# Swaps at a nanobody interface with a bacterial acyl dehydratase

The target is an acyl dehydratase from Bacteria, and the binder is a nanobody; both chains are numbered sequentially.

Target sequence: MDAFYVSVGDHVSFTKTVSESDVYLFAGITGDFAPVHVNQAMMEKSAYGQRIAHGVLVMGFMSTTSTLMVDRSHDGHGRGETPVSLGYDKVRFVGPVFFGDTITVDYRITAIDEVKRRSYAAIDVTNQRGETVAAATHILKWVRNEGGR
Starting nanobody sequence: DVQLVESGGGLVHPGGSLRLSCAASGRTFSYYAFGWFRQAPGKDREFVAAISPRGDKTYYADSVQGRFTISRDNDKNSVYLQMNSLKPEDTAVYYCAAVSGVGHVEKPSDYAYWGRGTQVTVSS

Predicted structure:
């Protein structure tokens, strides 16, 4: 009897400095040019004092940690299943990410459901000052390989 | 909610100094930028100075630049306004206020929380 692909307590992390280039590329890709992300003169006069990254760009690095978790897990392809992201629950953007901030995404398995072939991960995103800037729950499902459906 | 209490106002001669304090209570002092505003009789409330949440940025009205210094102590949940070289034109009620996020630090309408004010009178 094989162990499930992940176990409760398994964790990975990913660290990246968020640059002006990252934010402008994301704005260009998504079309989200809200002034809080791109208007330096306006944001210098705000309580933030500077531009901030999109919350969903920060969330994008959660996808990186799900890939890292899959990469370290037991090989799902050898068992006729493919891990897919079912979605994120309870996403919260609780602090700003400034240009030049270094963020760390911690992805930790908190529960598994072997009948539904799912894992649940708590995700916490912190900056270089130890402040939490985002959090979510990620749901990963190992789906049977049935072709292009 | 944030509650703000100003102190340190009083009567002073022209050229004198005063230090205003603003004690904050409530949630997450370090999340807010703080501003000082003043209102003289018959005039609109005007921006005096503001300080960013971490204290690394300060903002001053042209009329007080070089004379006033804003600071904060996040351990004591307090904001200060050191007022030097005071002039009769500085006579007003001084208000401490808190703003977060995208709120403009110089616009009173963007500030969510306000103190009751402290009187400063500069007179011979």
């Amino acid at each position: 009897m094989d162990a499930f692909y992940v176990s409760v307590g398994d964790h990975v992390s990913f660290t990246k400095t968020v640059s002006e280039s990252d934010v402008y590329l994301f704005a260009g890709i998504t079309g989200d040019f809200a002034p809080v992300h791109v208007n330096q003169a306006m944001m210098e006069k705000s309580a933030y004092g500077q531009r901030i990254a999109h919350g969903v760009l920060v969330m994008g690095f959660m996808s990186t940690t799900s890939t890292l978790m899959v990469d370290r897990s037991h090989d799902g392809h050898g068992r006729g299943e493919t891990p897919v992201s079912l979605g994120y629950d309870k996403v919260r953007f609780v602090g700003p990410v400034f240009f030049g901030d270094t963020i760390t995404v911690d992805y930790r398995i908190t529960a598994i459901d072997e009948v539904k072939r799912r894992s649940y991960a708590a995700i916490d995103v912190t900056n270089q000052r130890g402040e939490t800037v985002a959090a979510a729950t990620h749901i990963l499902k190992w789906v049977r390989n049935e072709g292009g459906r | 909610d944030v509650q703000l209490v100003e102190s340190g106002g009083g009567l002073v001669h022209p050229g004198g100094s005063l230090r205003l304090s603003c004690a904050a209570s409530g949630r997450t002092f370090s999340y807010y930028a703080f501003g000082w505003f003043r209102q003289a009789p018959g005039k609109d409330r005007e921006f005096v100075a503001a300080i960013s949440p971490r204290g690394d940025k300060t903002y001053y009205a042209d009329s007080v630049q070089g004379r006033f210094t804003i600071s904060r102590d996040n351990d004591k949940n307090s904001v200060y306004l050191q007022m030097n070289s005071l002039k009769p034109e500085d006579t007003a009620v001084y208000y401490c206020a808190a703003v977060s996020g995208v709120g403009h630090v110089e616009k009173p309408s963007d500030y969510a929380y306000w103190g009751r004010g402290t009187q400063v009178t500069v007179s011979s």

The structures and binding effects described here are all computed predictions, not laboratory measurements.

1. The first variant makes two swaps in CDR3 of the starting design, G101P and G103R. In the starting design, G101 forms backbone-to-backbone hydrogen bonds with A47 and Y48 of the target, and G103 forms one with A47. The modelled interaction gets much weaker, and the starting design remains the running best. The model finds no reliable placement for either new residue. Rigid proline and bulky, charged arginine probably fit poorly where glycines sat, but the pair cannot be separated.

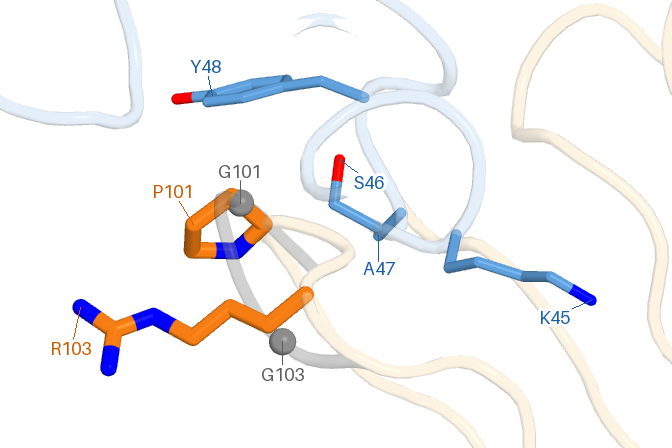
Close-up of G101P and G103R laid onto the earlier design's pose, with old side chains gray, new ones orange, and target residues K45, S46, A47 and Y48 blue. Each close-up shows one of several predicted models, with close polar atoms joined by dashes; only those that persist from model to model count as bonds in the text.

2. The next variant carries S30Y, in CDR1. S30 has no lasting contact with the target. Predicted binding is essentially unchanged, so the swap is not carried forward. Y30 finds no lasting contact either, which fits the flat result. Elsewhere, the binder's Y59 gains contact with E44 while V105 loses its contact with A47.

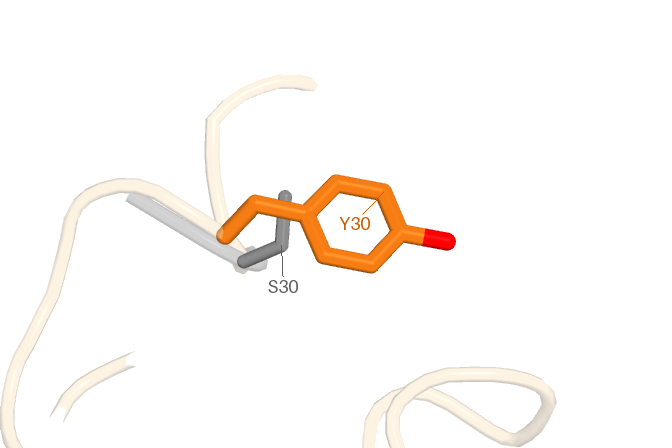
Close-up of S30Y, with no target residue close enough to be drawn.

3. Here a single swap, G103N, falls in CDR3, at the glycine whose backbone hydrogen-bonds to the backbone of A47. It is predicted to impair binding severely, and the running best stands. No dependable position emerges for N103, so there are no new contacts to interpret. With nothing else changed, the loss belongs to this swap; the likely reason is that asparagine adds a polar side chain where glycine had none.

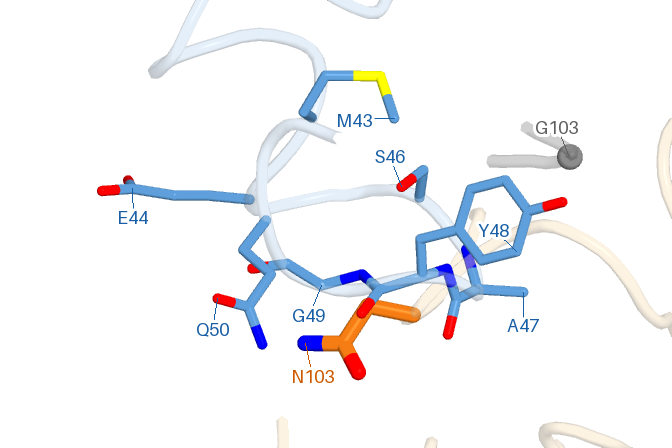
Close-up of G103N laid onto the earlier design's pose, with target residues M43, E44, S46, A47, Y48, G49 and Q50.

4. This variant joins K57G in CDR2 to G103A in CDR3. The side chain of K57 hydrogen-bonds to the backbone of G49 and lies against that residue; G103 keeps its backbone bond to A47. The modelled interaction becomes far weaker, and neither swap is kept. Both new residues lack a trustworthy placement. K57G removes a long, charged side chain and G103A adds a small one, so either could contribute.

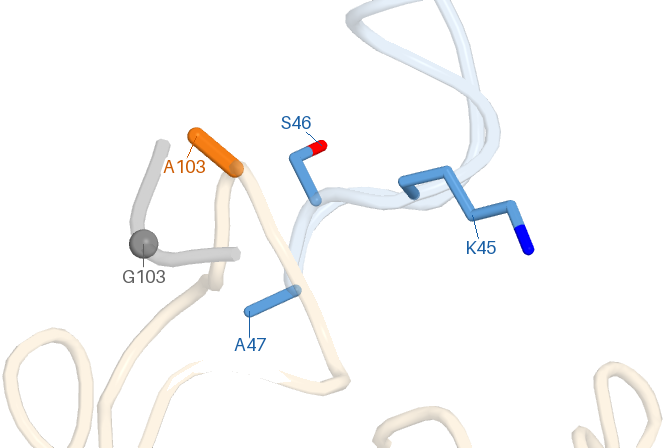
Close-up of G103A laid onto the earlier design's pose, with target residues K45, S46 and A47.

5. V105Y changes a CDR3 valine that shares a backbone-to-backbone hydrogen bond with K45 and rests its side chain on A47. A large loss of binding is predicted, leaving the running best in place. The model cannot settle Y105 at the interface. Tyrosine is much larger than valine, and its bulk is the probable difficulty.

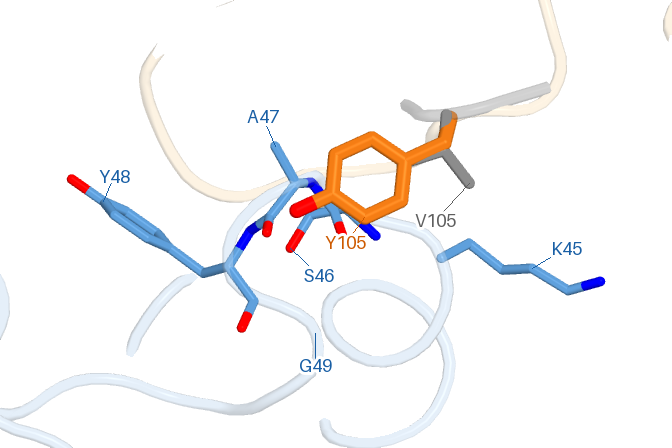
Close-up of V105Y laid onto the earlier design's pose, with target residues K45, S46, A47, Y48 and G49.

6. G101S and G103P come together in CDR3, replacing the two glycines that hydrogen-bond through their backbones to the target, G101 to A47 and Y48, G103 to A47. Predicted binding drops sharply, and the running best is unchanged. Neither S101 nor P103 can be placed with any certainty. Proline's rigidity at 103 is a plausible cause, though the share due to G101S remains unknown.

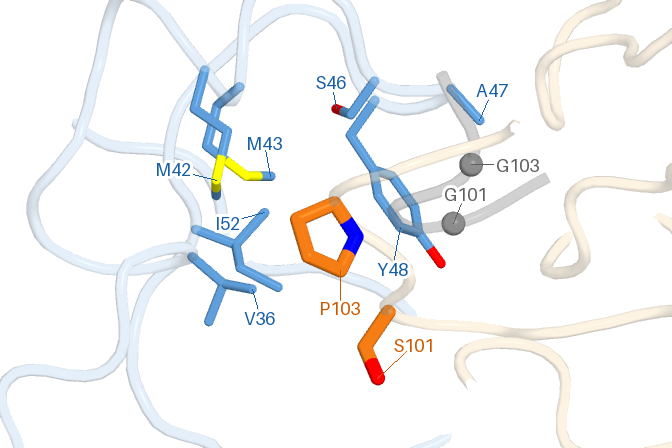
Close-up of G101S and G103P, with target residues V36, M42, M43, S46, A47, Y48 and I52.

7. This variant pairs G103F with H104L, neighbors in CDR3. G103 makes its backbone bond to A47, while the side chain of H104 lies against K45. Computed binding is much weaker, so both swaps are dropped. Neither new residue settles into a credible position. Phenylalanine is far larger than glycine, which probably matters, but the contribution of H104L cannot be isolated.

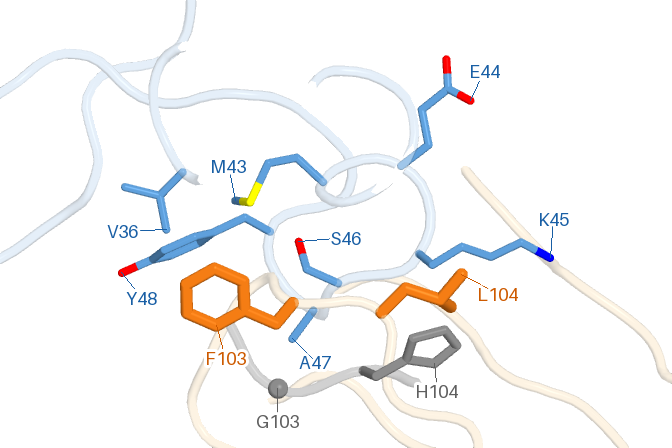
Close-up of G103F and H104L laid onto the earlier design's pose, with target residues V36, M43, E44, K45, S46, A47 and Y48.

8. P53I in CDR2 is combined with V102L in CDR3. P53 only grazes A47, whereas V102 sits against V36 and Y48. The pair is predicted to improve binding plainly, and both swaps are carried forward in a new running best. I53 now shares a backbone-to-backbone hydrogen bond with A47 and covers A47 and Y48; L102 keeps its neighbors and adds M43. D56 also gains a hydrogen bond to Q50, and K57 a salt bridge with E44. Larger nonpolar side chains probably suit these surfaces, but the credit is shared.

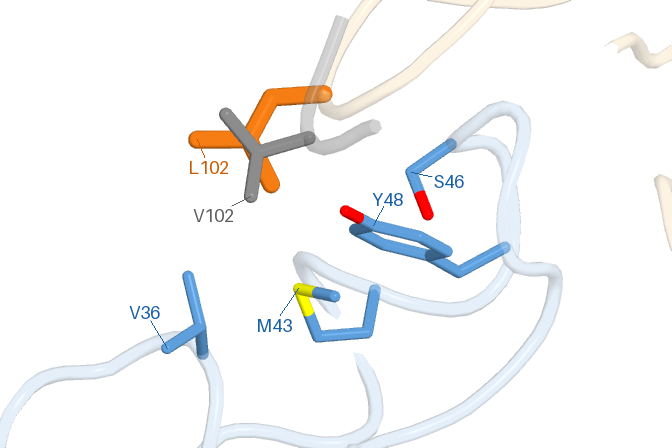
Close-up of V102L, with target residues V36, M43, S46 and Y48.

9. S52R replaces a small CDR2 serine that makes only slight contact with A47, Y48 and G49. The modelled interaction gets much weaker, and the swap is rejected. R52 does gain something: its side chain hydrogen-bonds to the backbone of G49 and lies against that residue. Yet D56 loses its hydrogen bond to Q50. That single loss hardly explains so large a drop, and the contacts offer no fuller account.

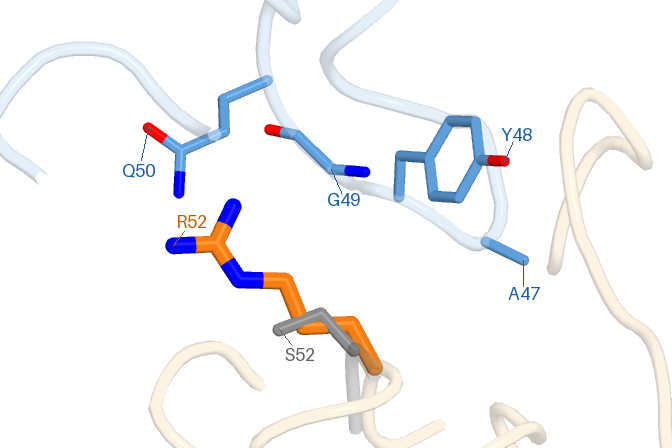
Close-up of S52R, with target residues A47, Y48, G49 and Q50.

10. A33M in CDR1 is made alongside R54H in CDR2. A33 rests on A47; R54 touches F98 and R129, forms a salt bridge with D101, and brings its positive charge close to that of R129. Binding is predicted to suffer badly, and the running best holds. No firm placement is found for M33 or H54. Methionine is much larger than alanine and may crowd A47, but the effect of R54H is not separated from it.

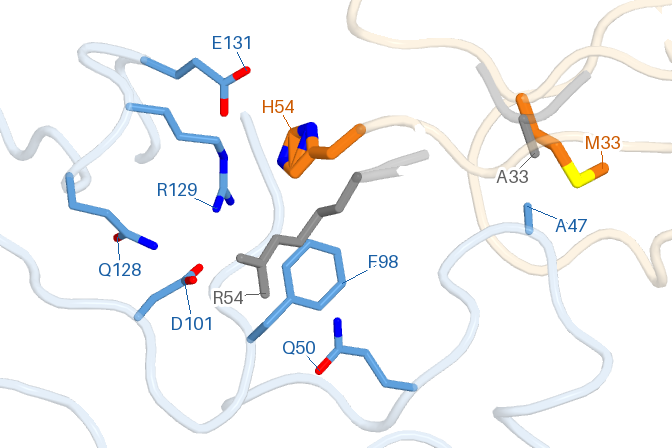
Close-up of R54H and A33M, with target residues A47, Q50, F98, D101, Q128, R129 and E131.

11. R54G tests the same arginine alone, with its contacts to F98 and R129, its salt bridge to D101 and its like charge near R129. The modelled interaction gets plainly stronger, so G54 joins the running best. Glycine only brushes F98, but I53 now reaches F98, and Y31 gains contact with V94 and a side-chain hydrogen bond to its backbone. The salt bridge between K57 and E44 disappears. Relief from the repulsion by R129 probably outweighs what is lost.

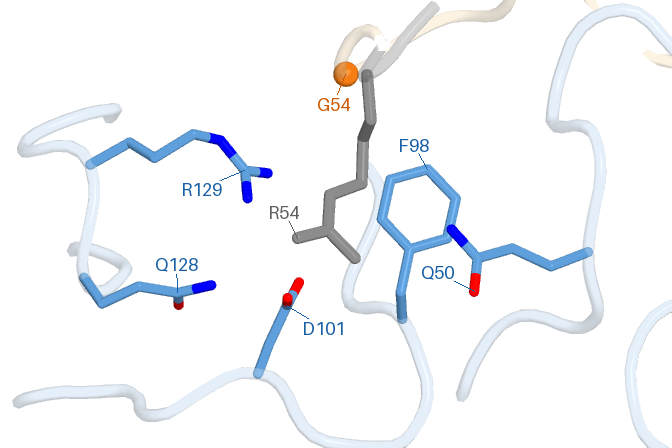
Close-up of R54G, with target residues Q50, F98, D101, Q128 and R129.

12. H104N changes the CDR3 histidine whose side chain lies against K45. Predicted binding stays level, and histidine is retained. N104 makes only light contact with K45. The histidine's contact therefore seems to contribute little by itself.

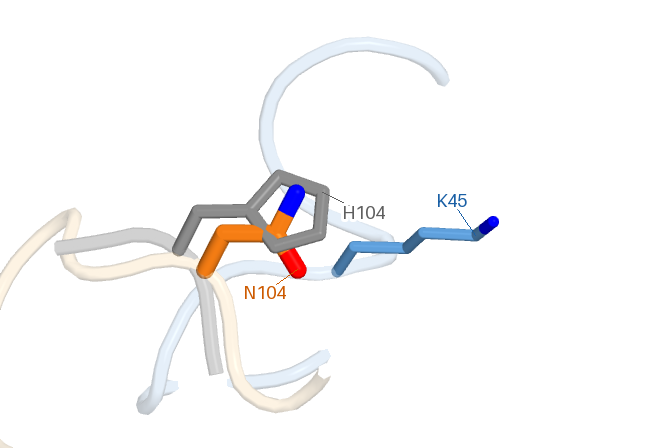
Close-up of H104N, with target residue K45.

13. Y59L in CDR2 is paired with S100G in CDR3. The side chain of Y59 hydrogen-bonds to the backbone of E44 and lies on K45, while S100 merely grazes A47. The variant is predicted to impair binding, and neither swap is kept. L59 touches K45 only lightly, and G100 contacts A47 no more than serine did. Leucine cannot replace tyrosine's side-chain hydrogen bond, a likely factor, although Y31 and E106 also lose contacts and the swaps are not separated.

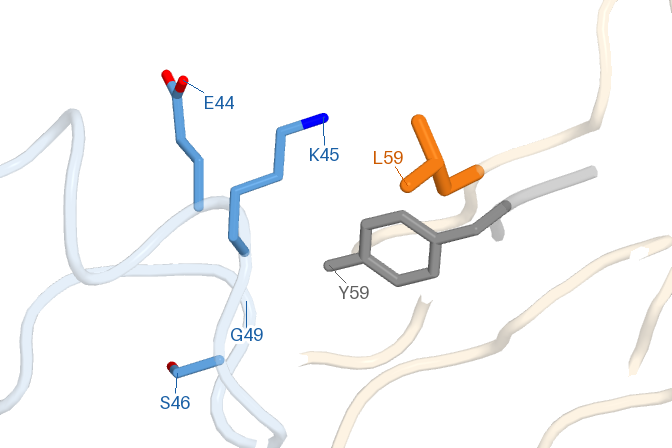
Close-up of Y59L, with target residues E44, K45, S46 and G49.

14. Two CDR1 neighbors change here, S30Y and Y31L. S30 makes slight contact with E131; Y31 lies on V94 and hydrogen-bonds through its side chain to that residue's backbone. The modelled interaction improves plainly, and both swaps enter the running best. Y30 covers E131 and hydrogen-bonds through its side chain to the backbone of T132, while L31 lightly touches V94, G95 and P96. The tyrosine's new contacts probably help, but the contribution of Y31L is unresolved.

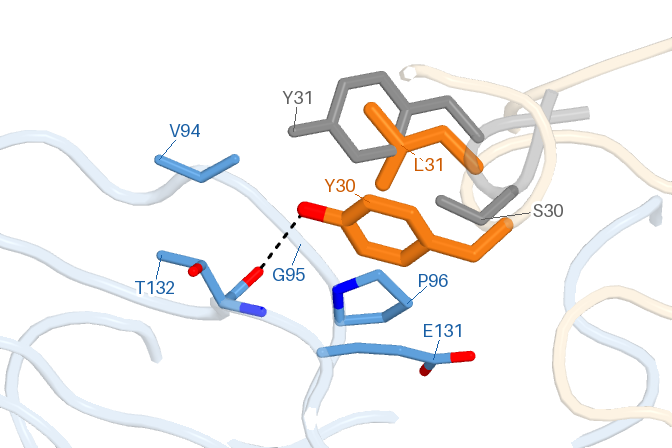
Close-up of Y31L and S30Y, with target residues V94, G95, P96, E131 and T132.

15. Y30H in CDR1 accompanies V105D in CDR3. Y30 has its contacts with E131 and T132; V105 lies against K45 and shares a backbone-to-backbone hydrogen bond with it. Computed binding falls steeply, and both original residues stay. The model gives no reliable position for H30 or D105. Exchanging nonpolar valine for charged aspartate is a possible cause, but the two swaps cannot be told apart.

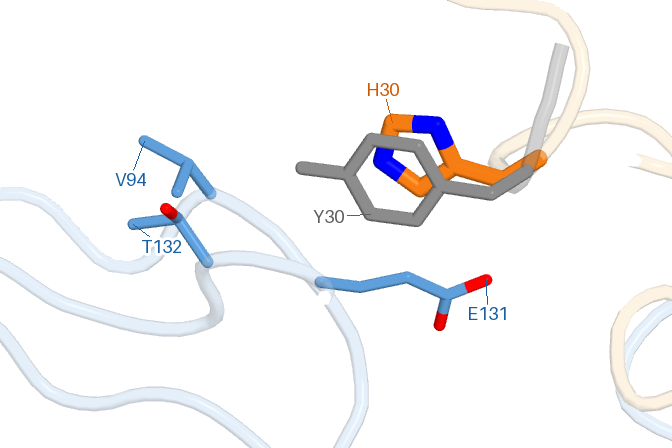
Close-up of Y30H, with target residues V94, E131 and T132.

16. G101V and L102F sit side by side in CDR3. G101 holds a backbone-to-backbone hydrogen bond with A47, and L102 nestles among V36, M43 and Y48. The modelled interaction weakens, so the running best is unchanged. V101 loses that bond and only skims S46, A47 and Y48, while F102 keeps all three of leucine's neighbors. The missing backbone bond is the likelier reason, though L102F may also play a part.

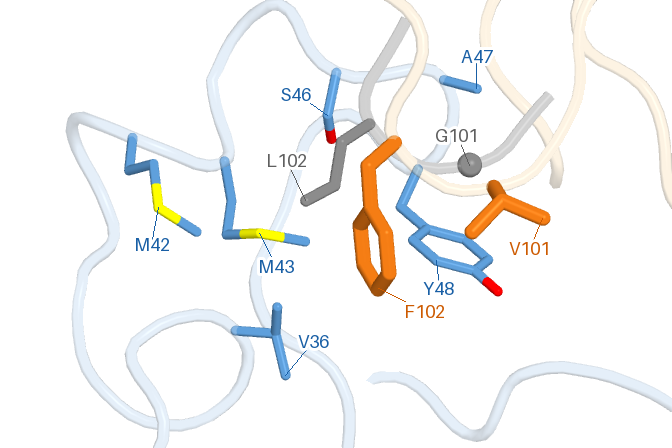
Close-up of L102F and G101V, with target residues V36, M42, M43, S46, A47 and Y48.

17. G101Y places a large aromatic residue where G101 bonds, backbone to backbone, with A47. No real change in binding is predicted, and glycine is kept. Y101 preserves the same hydrogen bond without adding a lasting contact, which fits the neutral result.

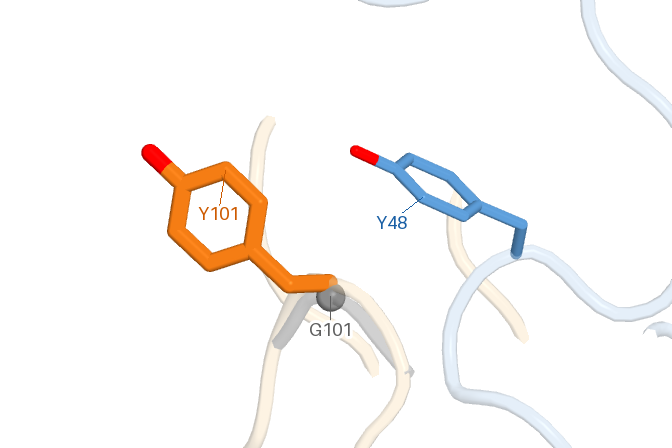
Close-up of G101Y, with target residue Y48.

18. L31F in CDR1 is combined with H104N in CDR3. L31 lightly touches V94, G95 and P96, and H104 lies against K45. The variant is predicted to impair binding, and neither swap is carried forward. F31 makes firmer contact with V94, but N104 only skims K45, and L102 loses V36 and Y48. H104N alone was neutral in an earlier background, so L31F is the likelier source, without being proven so.

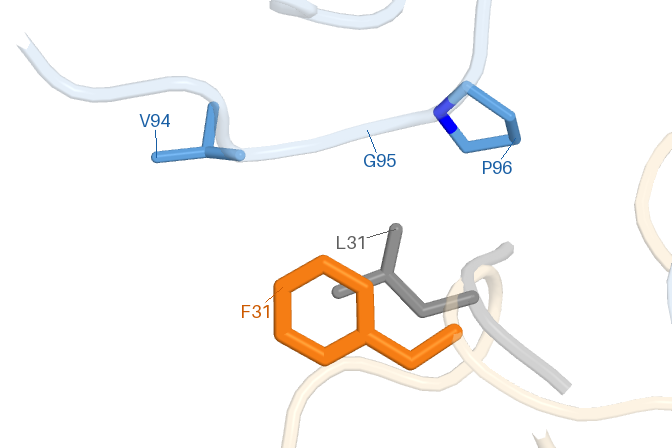
Close-up of L31F, with target residues V94, G95 and P96.

The overall best is the running best from the fourteenth variant, with S30Y, Y31L, P53I, R54G and V102L. Its predicted binding is far stronger than that of the starting design.

Final nanobody sequence: DVQLVESGGGLVHPGGSLRLSCAASGRTFYLYAFGWFRQAPGKDREFVAAISIGGDKTYYADSVQGRFTISRDNDKNSVYLQMNSLKPEDTAVYYCAAVSGLGHVEKPSDYAYWGRGTQVTVSS

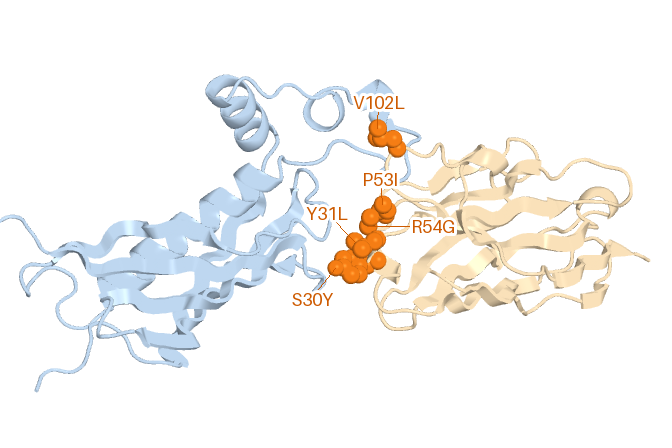
The whole final complex, with the target pale blue, the binder pale orange, and the side chains that differ from the start shown as orange spheres.

What this target wants, as far as the predictions go, is a CDR3 that runs closely along K45 to Y48. They favor glycine at 103: every replacement tried is much worse, and G103N shows this on its own. Position 101 is more tolerant, accepting tyrosine while its backbone bond to A47 survives. A nonpolar side chain at 102 suits V36, M43 and Y48, with leucine present in the best design. Valine is favored at 105, where tyrosine alone is costly. H104 can become asparagine with little effect, and E106, never varied, pairs its negative charge with K45.

In CDR2, the predictions favor isoleucine at 53, against A47, Y48 and F98, though its gain came jointly with V102L. Small residues look best at 52 and 54: arginine at 52 is harmful, and removing it from 54 takes a positive charge away from R129. Y59 offers a side-chain hydrogen bond to E44, and K57 a charge opposite to that residue's; the swaps at both positions were tested only in pairs. D56, also never varied, hydrogen-bonds to Q50.

In CDR1, tyrosine at 30 and leucine at 31 work well together, reaching E131 and T132 and the stretch from V94 to P96, while small A33 fits against A47. Overall, the predictions advise against bulk at 103 or 105, added positive charge near R129, and changes that cost CDR3 its backbone bonds.